# Shaping a minibinder against a bacterial PTS IIA component

Target, the IIA component of a bacterial phosphotransferase system (PTS): MKEMYQFIIATHGLFAEGIKNSIEIILGKFENLSTLSCYTDSNFNLKKEIDEILKKYNNKEVIVITDIFGGSVNNLFMEEIPLNKNIHLITGLNLPLVLNLLGEQENYLIPEELIQNSMEISSDAVKYCNLELTKTSKNEDEDF

Starting minibinder, 81 residues: HEYKHSKQPRPYQRILEVFVRNTIAAAPDKSERTIALKAELEEILARGLAALRRARSPVAEALVFGKYHAKLLDVRARLQQ

This is the structural model for those sequences.
Amino acid sequence: MKEMYQFIIATHGLFAEGIKNSIEIILGKFENLSTLSCYTDSNFNLKKEIDEILKKYNNKEVIVITDIFGGSVNNLFMEEIPLNKNIHLITGLNLPLVLNLLGEQENYLIPEELIQNSMEISSDAVKYCNLELTKTSKNEDEDF
Amino acid sequence: HEYKHSKQPRPYQRILEVFVRNTIAAAPDKSERTIALKAELEEILARGLAALRRARSPVAEALVFGKYHAKLLDVRARLQQ
Repeated sequence: MKEMYQFIIATHGLFAEGIKNSIEIILGKFENLSTLSCYTDSNFNLKKEIDEILKKYNNKEVIVITDIFGGSVNNLFMEEIPLNKNIHLITGLNLPLVLNLLGEQENYLIPEELIQNSMEISSDAVKYCNLELTKTSKNEDEDF
Repeated sequence: HEYKHSKQPRPYQRILEVFVRNTIAAAPDKSERTIALKAELEEILARGLAALRRARSPVAEALVFGKYHAKLLDVRARLQQ
């Protein structure tokens, strides 16, 4: 398994740990997936935690996925982009996005290409399933 | 030269493939039981990929994925016992 990338999911609260648990159920465990569950106690120091985790992985291509554009977690990671060529930042965390990033990581040697592919694949991931059912008149696949 | 085809696999296909690969890698044991369970993972994967190729709609594809992913989860649970 290729370990070129380090993935960091960073969120307000425990969302990062929760989505990592879901990823592990759906795809299995990844040694190159880390989480930062921010503001989980009164002594949480966001800047310190970001500095430490980026220093730990300064020898890899780092892909950071944050929860919300404009949130303090994302804003502090954005400050690192001009300073570090190895840091790539995505915001708007969702499960389909991260599943594709992890699942396709061995197929893309250029971080920007992996990110573009994953954004395209996840762009229609939010579905109104009641509508999806009206688009299907037949269920062609049966148990084999 | 990269031998992977330029056509992207559908997300469901990739999820099943990666699940099986990670599950096999996490089970280093060489017992006959583990070897048999790994073979079962590969068989379910092959049938799942074939069924995904035959799906005629997004909903049909999703139902096929859910069915085969659940089968793989069952094998992983047995492998971890």

The site included the target's hydrophobic Ile25, Ile26 and Leu27, a helical stretch bearing Gly103, Glu104 and Glu106, and surfaces around Ile121 and Leu133. The binder met it with helices 1 and 3. All structures and binding outcomes here were computed, and none was measured. Each trial altered the best design so far, called the current lead.

## The middle of helix 1

Trial 1 introduced V18L, and the predicted verdict for binding was impairment. The binder's Val18 had rested against the target's Leu27, Phe30 and Gly103. With leucine, the binder could not be placed reliably, leaving no new contacts to compare. The longer side chain may have been too much for a tight space. Valine stayed.

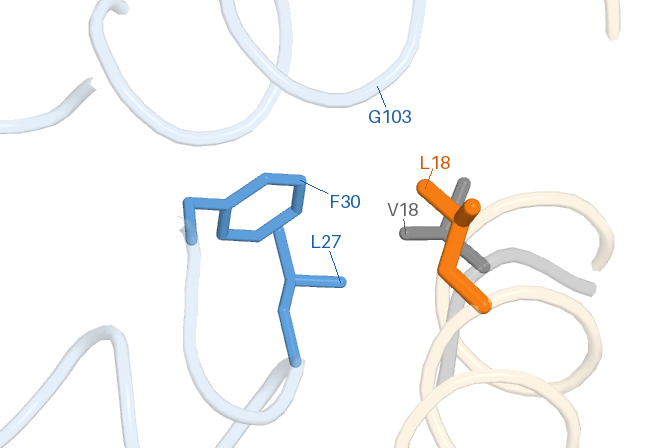
V18L is shown with the old side chain in gray, the new one in orange, and the target's Leu27, Phe30 and Gly103 in blue. These views use one predicted model apiece and draw its polar contacts as dashes; a bond that most other predictions lack is treated as absent in the text.

In trial 2, R14M and K21 in place of arginine (R21K) together appeared to boost predicted binding. The binder's Met14 lay against the target's Gly103 and Glu104, as arginine had, but without the salt bridge to Glu104. Its Lys21 preserved the bridge to target Glu106. The binder also shifted, and its Val18 lost contact with target Phe30. Flexible, nonpolar methionine may suit the shallow surface over a glycine, but neither change could be credited alone. Both entered the current lead.

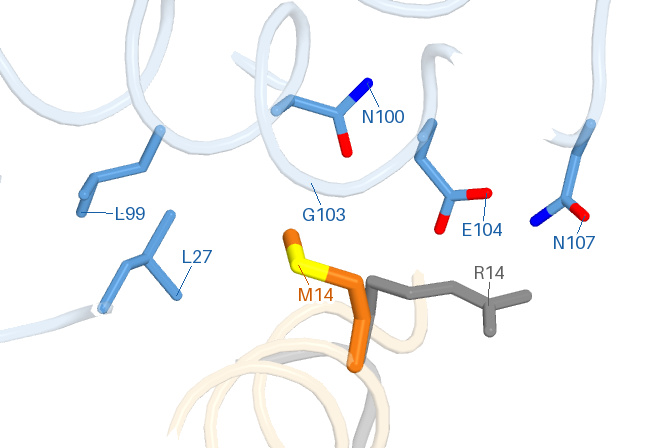
R14M is shown with target Leu27, Leu99, Asn100, Gly103, Glu104 and Asn107.

## Helix 2 and positions along helix 1

Placed in the current lead in trial 3, E42R seemed inconsequential for modelled binding. Neither glutamate nor arginine at this helix 2 position made lasting contact with the target, which probably explains why reversing the charge mattered so little. Glutamate was kept.

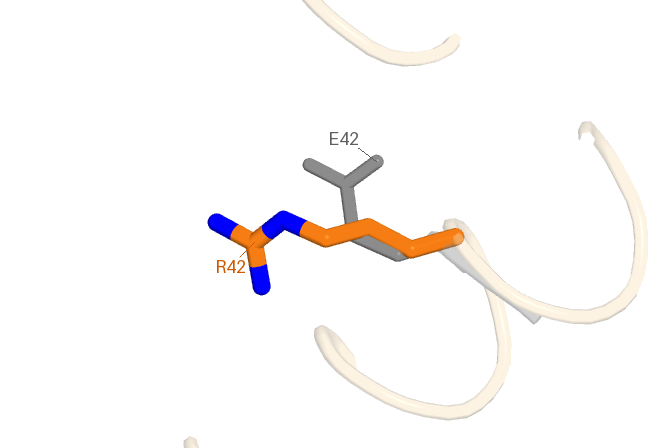
E42R is shown with no target residue near enough to draw.

Trial 4 made the change P9A in helix 1, and predicted binding moved in neither direction. The binder's Pro9 had only grazed target Ile121, and alanine found no regular partner. Although the binder shifted, there was apparently little here to lose, and the change was dropped.

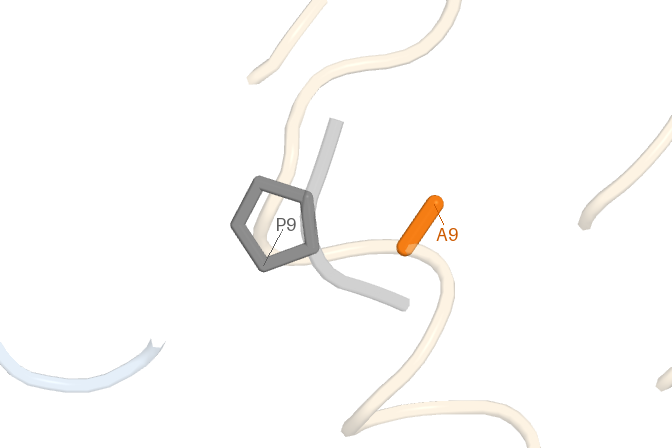
P9A is shown with the old binder laid onto the new pose and no target residue in range.

When trial 5 introduced K21Y, the computed verdict was no change. The binder's Lys21 had formed a salt bridge with target Glu106, whereas tyrosine made no persistent contact. That bridge may have been worth little, as is common where water competes for charged groups. Lysine remained.

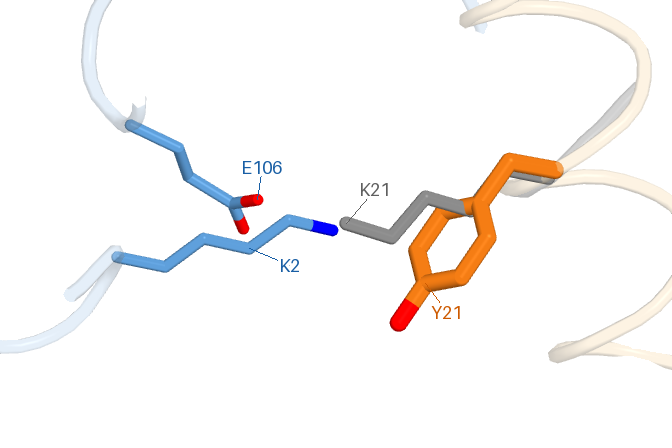
K21Y is shown beside target Lys2 and Glu106.

In trial 6, P11F appeared to strengthen predicted binding. In the current lead, Pro11 on helix 1 had no stable hold on the target. Phenylalanine reached the target's Pro96, Leu99, Asn100 and Ile121. Its broad ring probably shielded this mostly nonpolar patch from water, and removing a proline may also have helped the helix. The change was carried forward.

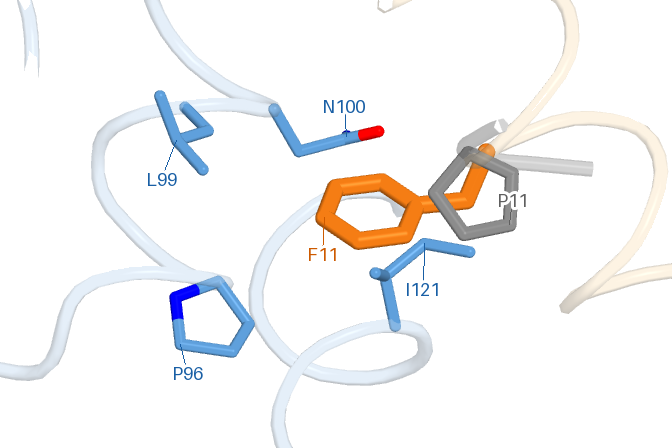
P11F is shown among target Pro96, Leu99, Asn100 and Ile121.

I35V, tried in trial 7, seemed immaterial to modelled binding. It shortened a helix 2 side chain by one carbon, and neither version engaged the target consistently. The current lead kept isoleucine.

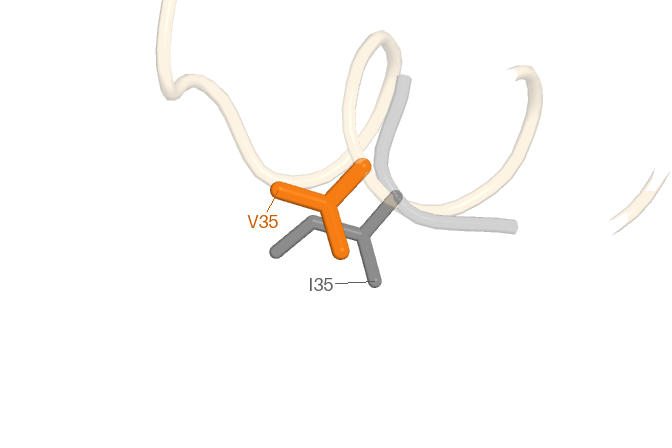
I35V is shown with no target residue within drawing distance.

Trial 8 combined F11E and K21E, and predicted binding went steeply downward. The changes removed the binder's ring from the target patch around Leu99 and its positive charge from beside target Glu106. No dependable bound arrangement emerged. Plausibly, one glutamate was costly to bury while the other was repelled by Glu106, but this trial could not separate their effects. Both were discarded.

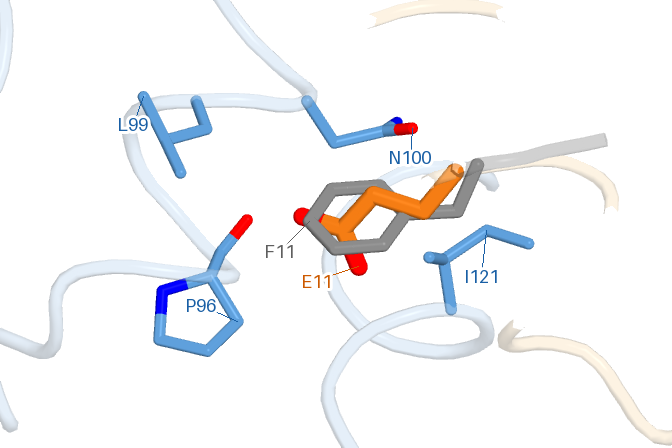
F11E is shown with target Pro96, Leu99, Asn100 and Ile121.

With F11Y and V18F introduced in trial 9, the predicted verdict was severe impairment. The binder's Tyr11 still met target Pro96, Leu99 and Ile121 but lost Asn100. Its Phe18 touched target Gly103 as well as Leu27, and its Val64 gained target Phe144. However, the binder's Lys7 and Lys21 lost their salt bridges to target Glu120 and Glu106, respectively, and its Met14 parted from target Glu104.

A bulky ring at position 18 may have levered helix 1 out of place, consistent with the earlier leucine result, though the tyrosine hydroxyl could also have contributed. Neither change was kept.

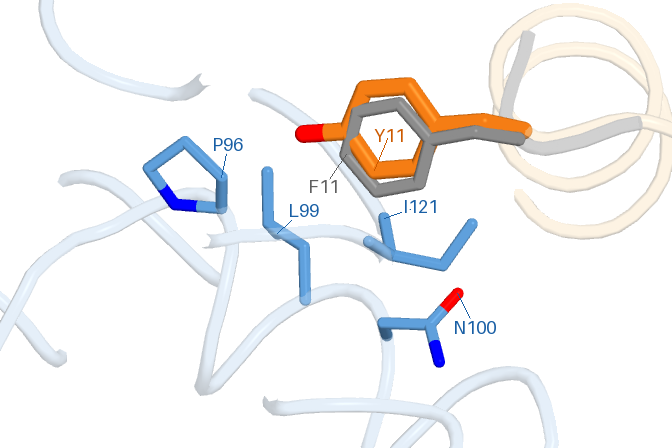
F11Y is shown against target Pro96, Leu99, Asn100 and Ile121.

## Helix 3 and the target segment around Ile26

In trial 10, V59T appeared neutral for predicted binding. The binder's Val59 had leaned on target Leu133 and Thr136. Threonine, similar in shape but polar, hydrogen-bonded to Thr136 instead, while binder Leu63 picked up target Phe144. The exchange seemed roughly even, and valine stayed.

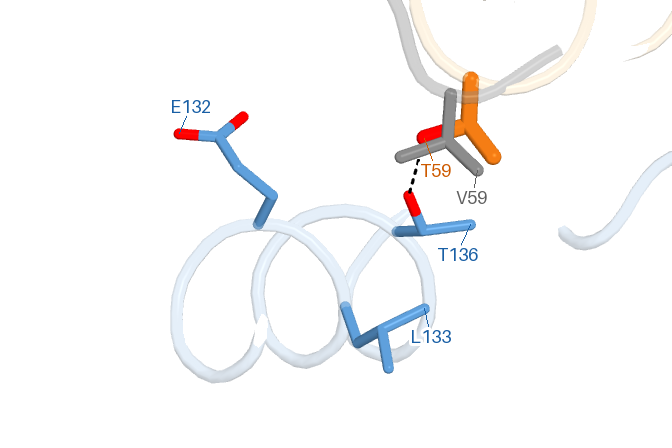
V59T is shown near target Glu132, Leu133 and Thr136.

R76F, placed in the current lead in trial 11, seemed unfavorable to modelled binding. The binder's Arg76 had hydrogen-bonded to the backbone of target Glu24 and Ile25 while lying against Ile25. Phenylalanine maintained none of these contacts. Arginine can donate hydrogen bonds to backbone carbonyls near a helix end, which a phenyl ring cannot, and this likely explained the loss. Arginine was retained.

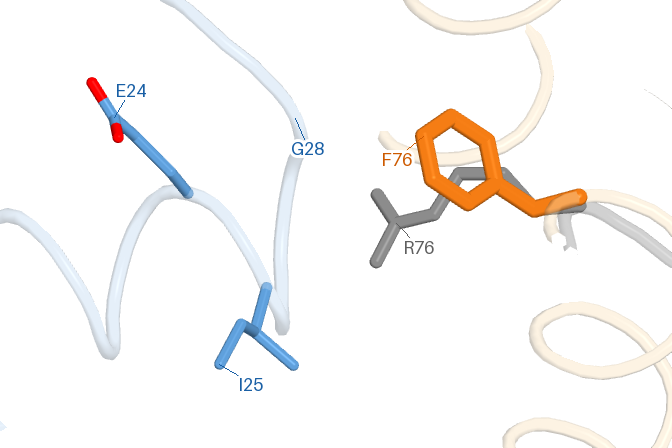
R76F is shown with target Glu24, Ile25 and Gly28.

Trial 12 paired F19D in helix 1 with H69E in helix 3, and predicted binding fell sharply. The binder's Phe19 had brushed target Ile25, Ile26 and Leu27, while its His69 had sat against Ile26 and hydrogen-bonded to that residue's backbone. The altered binder docked differently: its Asp19 had no lasting partner, and its Glu69 hydrogen-bonded to target His12 and Ser72. Two carboxylates probably suited the original hydrophobic segment poorly, though their separate effects were unknown. Both changes were rejected.

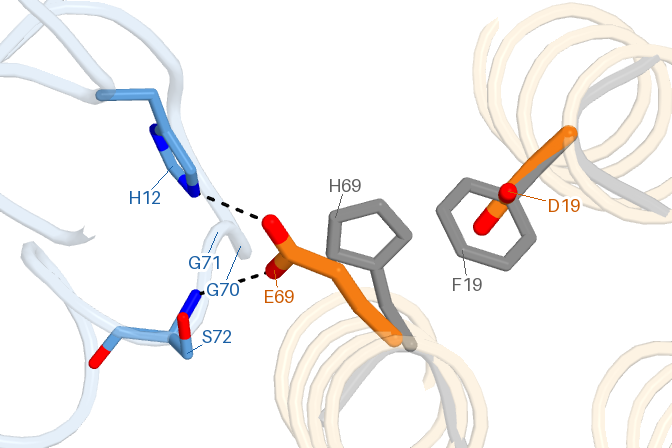
H69E and F19D are shown with target His12, Gly70, Gly71 and Ser72, the old binder laid onto the new pose.

## The start of helix 1

Trial 13 introduced F11E alone, and the computed verdict was impairment. Glutamate only skimmed the target's Pro96, Leu99, Asn100 and Ile121, where the ring had nestled. Binder Ile15 gained target Ile26, while binder Val59 lost target Thr136. A charged group seemed a poor match for the nonpolar patch, and the change was dropped. The decline was smaller than in trial 8, suggesting that K21E had added harm there, even though uncharged tyrosine at position 21 had been tolerated.

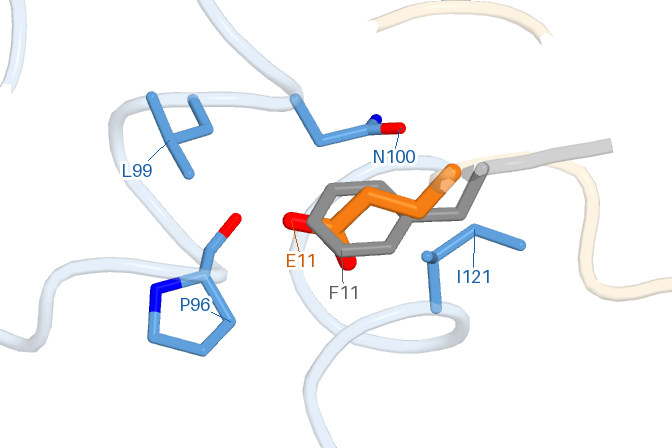
F11E is shown facing target Pro96, Leu99, Asn100 and Ile121.

In trial 14, F11Q appeared to compromise predicted binding. Glutamine kept contact with target Ile121 and hydrogen-bonded to the backbone of target Pro96, but lacked the ring's broader packing. Since a neutral replacement also fell short, charge alone probably did not explain the glutamate result; lost hydrophobic coverage fitted both. Phenylalanine stayed.

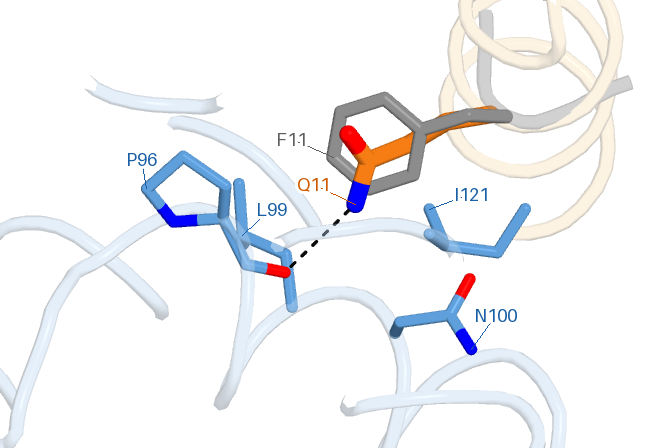
F11Q is shown beside target Pro96, Leu99, Asn100 and Ile121.

Placed in the current lead in trial 15, Q8W seemed favorable to modelled binding. The binder's Gln8 had made only glancing contact with target Ile121. Tryptophan spread over the target's Ile121, Ala125 and Lys127 and hydrogen-bonded to its Asp124. An indole offers a wide nonpolar face and an NH donor, a combination that probably suited this mixed surface. The change was adopted, one helical turn from binder Phe11.

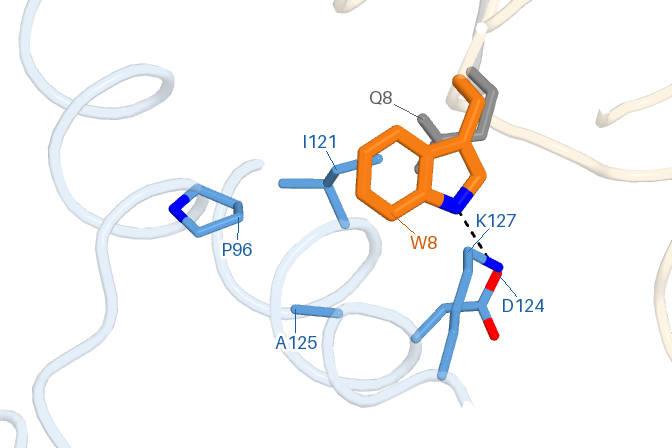
Q8W is shown with target Pro96, Ile121, Asp124, Ala125 and Lys127.

## Helix 3, the loops and the target's C-terminal region

Trial 16 made the change V64I in helix 3, and predicted binding stayed level. The binder's Val64 had touched Phe144, the target's last residue, whereas isoleucine held no regular contact. A chain end is often mobile, so that contact may have contributed little. Valine was kept.

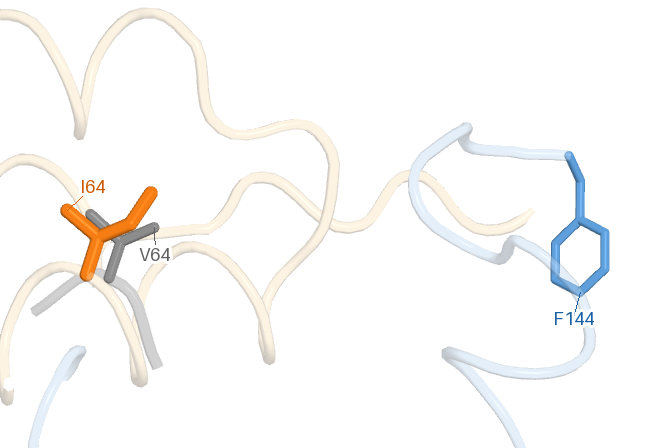
V64I is shown near target Phe144.

When trial 17 introduced S57T, the predicted verdict was no change. In this binder loop, serine and threonine alike only brushed target Thr136. Binder Leu73 gained contact with target Ile25, without evident benefit. The current lead stood.

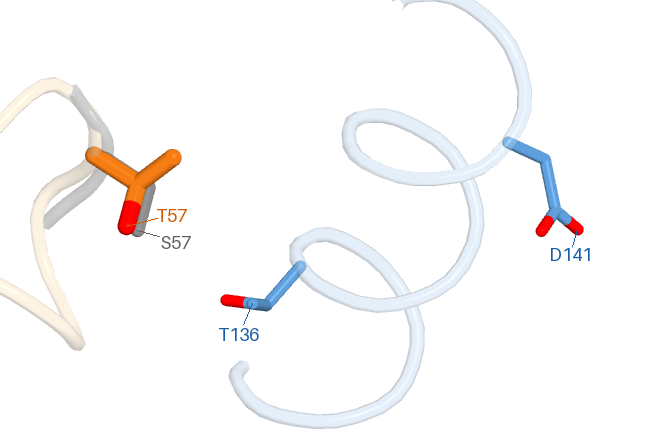
S57T is shown with target Thr136 and Asp141.

In trial 18, V59W with R76L appeared to weaken modelled binding. The binder's Trp59 kept valine's contacts with target Leu133 and Thr136 but lost Glu132. Its Leu76 gave up arginine's hold on target Glu24 and Ile25. The missing backbone hydrogen bonds echoed trial 11 and offered a likely cause, although tryptophan's share was unknown. Neither change was retained.

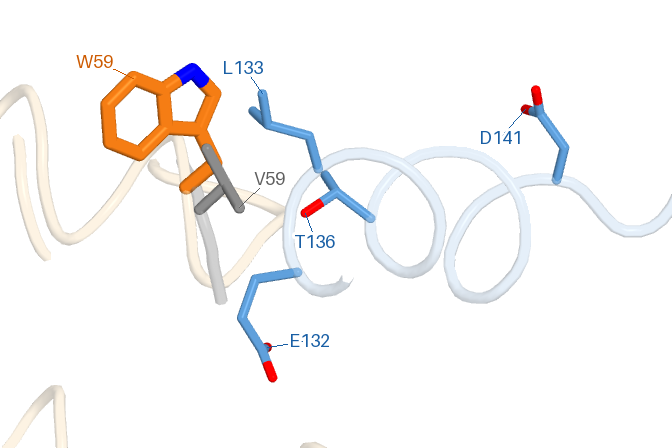
V59W is shown among target Glu132, Leu133, Thr136 and Asp141.

Y3R and S57N, placed together in binder loops in trial 19, seemed inconsequential for predicted binding. Position 3 had no sustained target contact with either side chain. Binder Asn57 settled against target Thr136 more fully than serine had, but the added contact brought no clear gain. Both changes were left out.

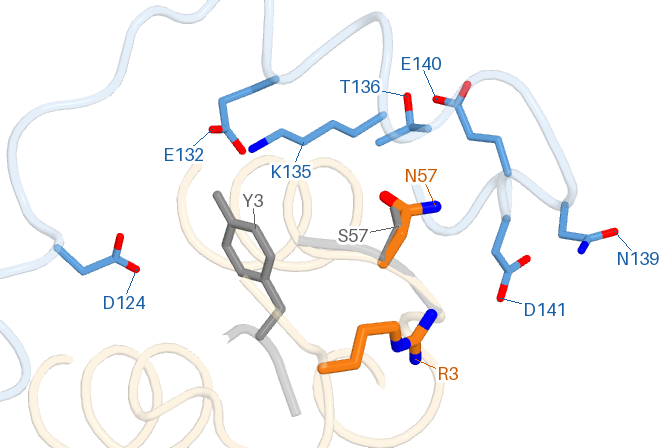
S57N and Y3R are shown with target residues including Asp124, Glu132, Lys135 and Thr136.

## The interface as a whole

The best design overall came from trial 15 and carried Q8W, P11F, R14M and R21K. It was predicted to bind far better than the starting design, with a confidently modelled interface.

Final sequence: HEYKHSKWPRFYQMILEVFVKNTIAAAPDKSERTIALKAELEEILARGLAALRRARSPVAEALVFGKYHAKLLDVRARLQQ

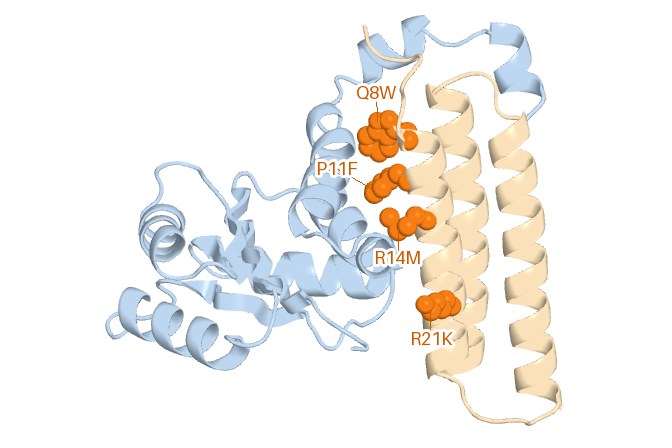
The final complex is shown with the target in pale blue, the binder in pale orange, and side chains that differ from the start as orange spheres.

On binder helix 1, the predictions favored two aromatic anchors: tryptophan at 8 for the target surface from Ile121 to Lys127, and phenylalanine at 11 for the patch around target Pro96 and Leu99. Farther along, they favored a compact valine at 18 against target Leu27 and Gly103, and methionine at 14 together with lysine at 21, although the lysine's salt bridge seemed dispensable.

On helix 3, they favored side chains able to hydrogen-bond to the target backbone from Glu24 to Ile26: arginine at 76 and, less certainly because it was never changed alone, histidine at 69. Binder Asn22 extended that pattern from helix 1 to target Leu27, but was never varied.

The predictions argued against glutamate or glutamine at binder position 11, larger side chains at 18, and hydrophobic replacements at 76. Paired changes also cautioned against acidic residues at 19, 21 and 69. The changes tried in helix 2 and the loops, like the conservative ones at 59 and 64, left predicted binding about where it had been.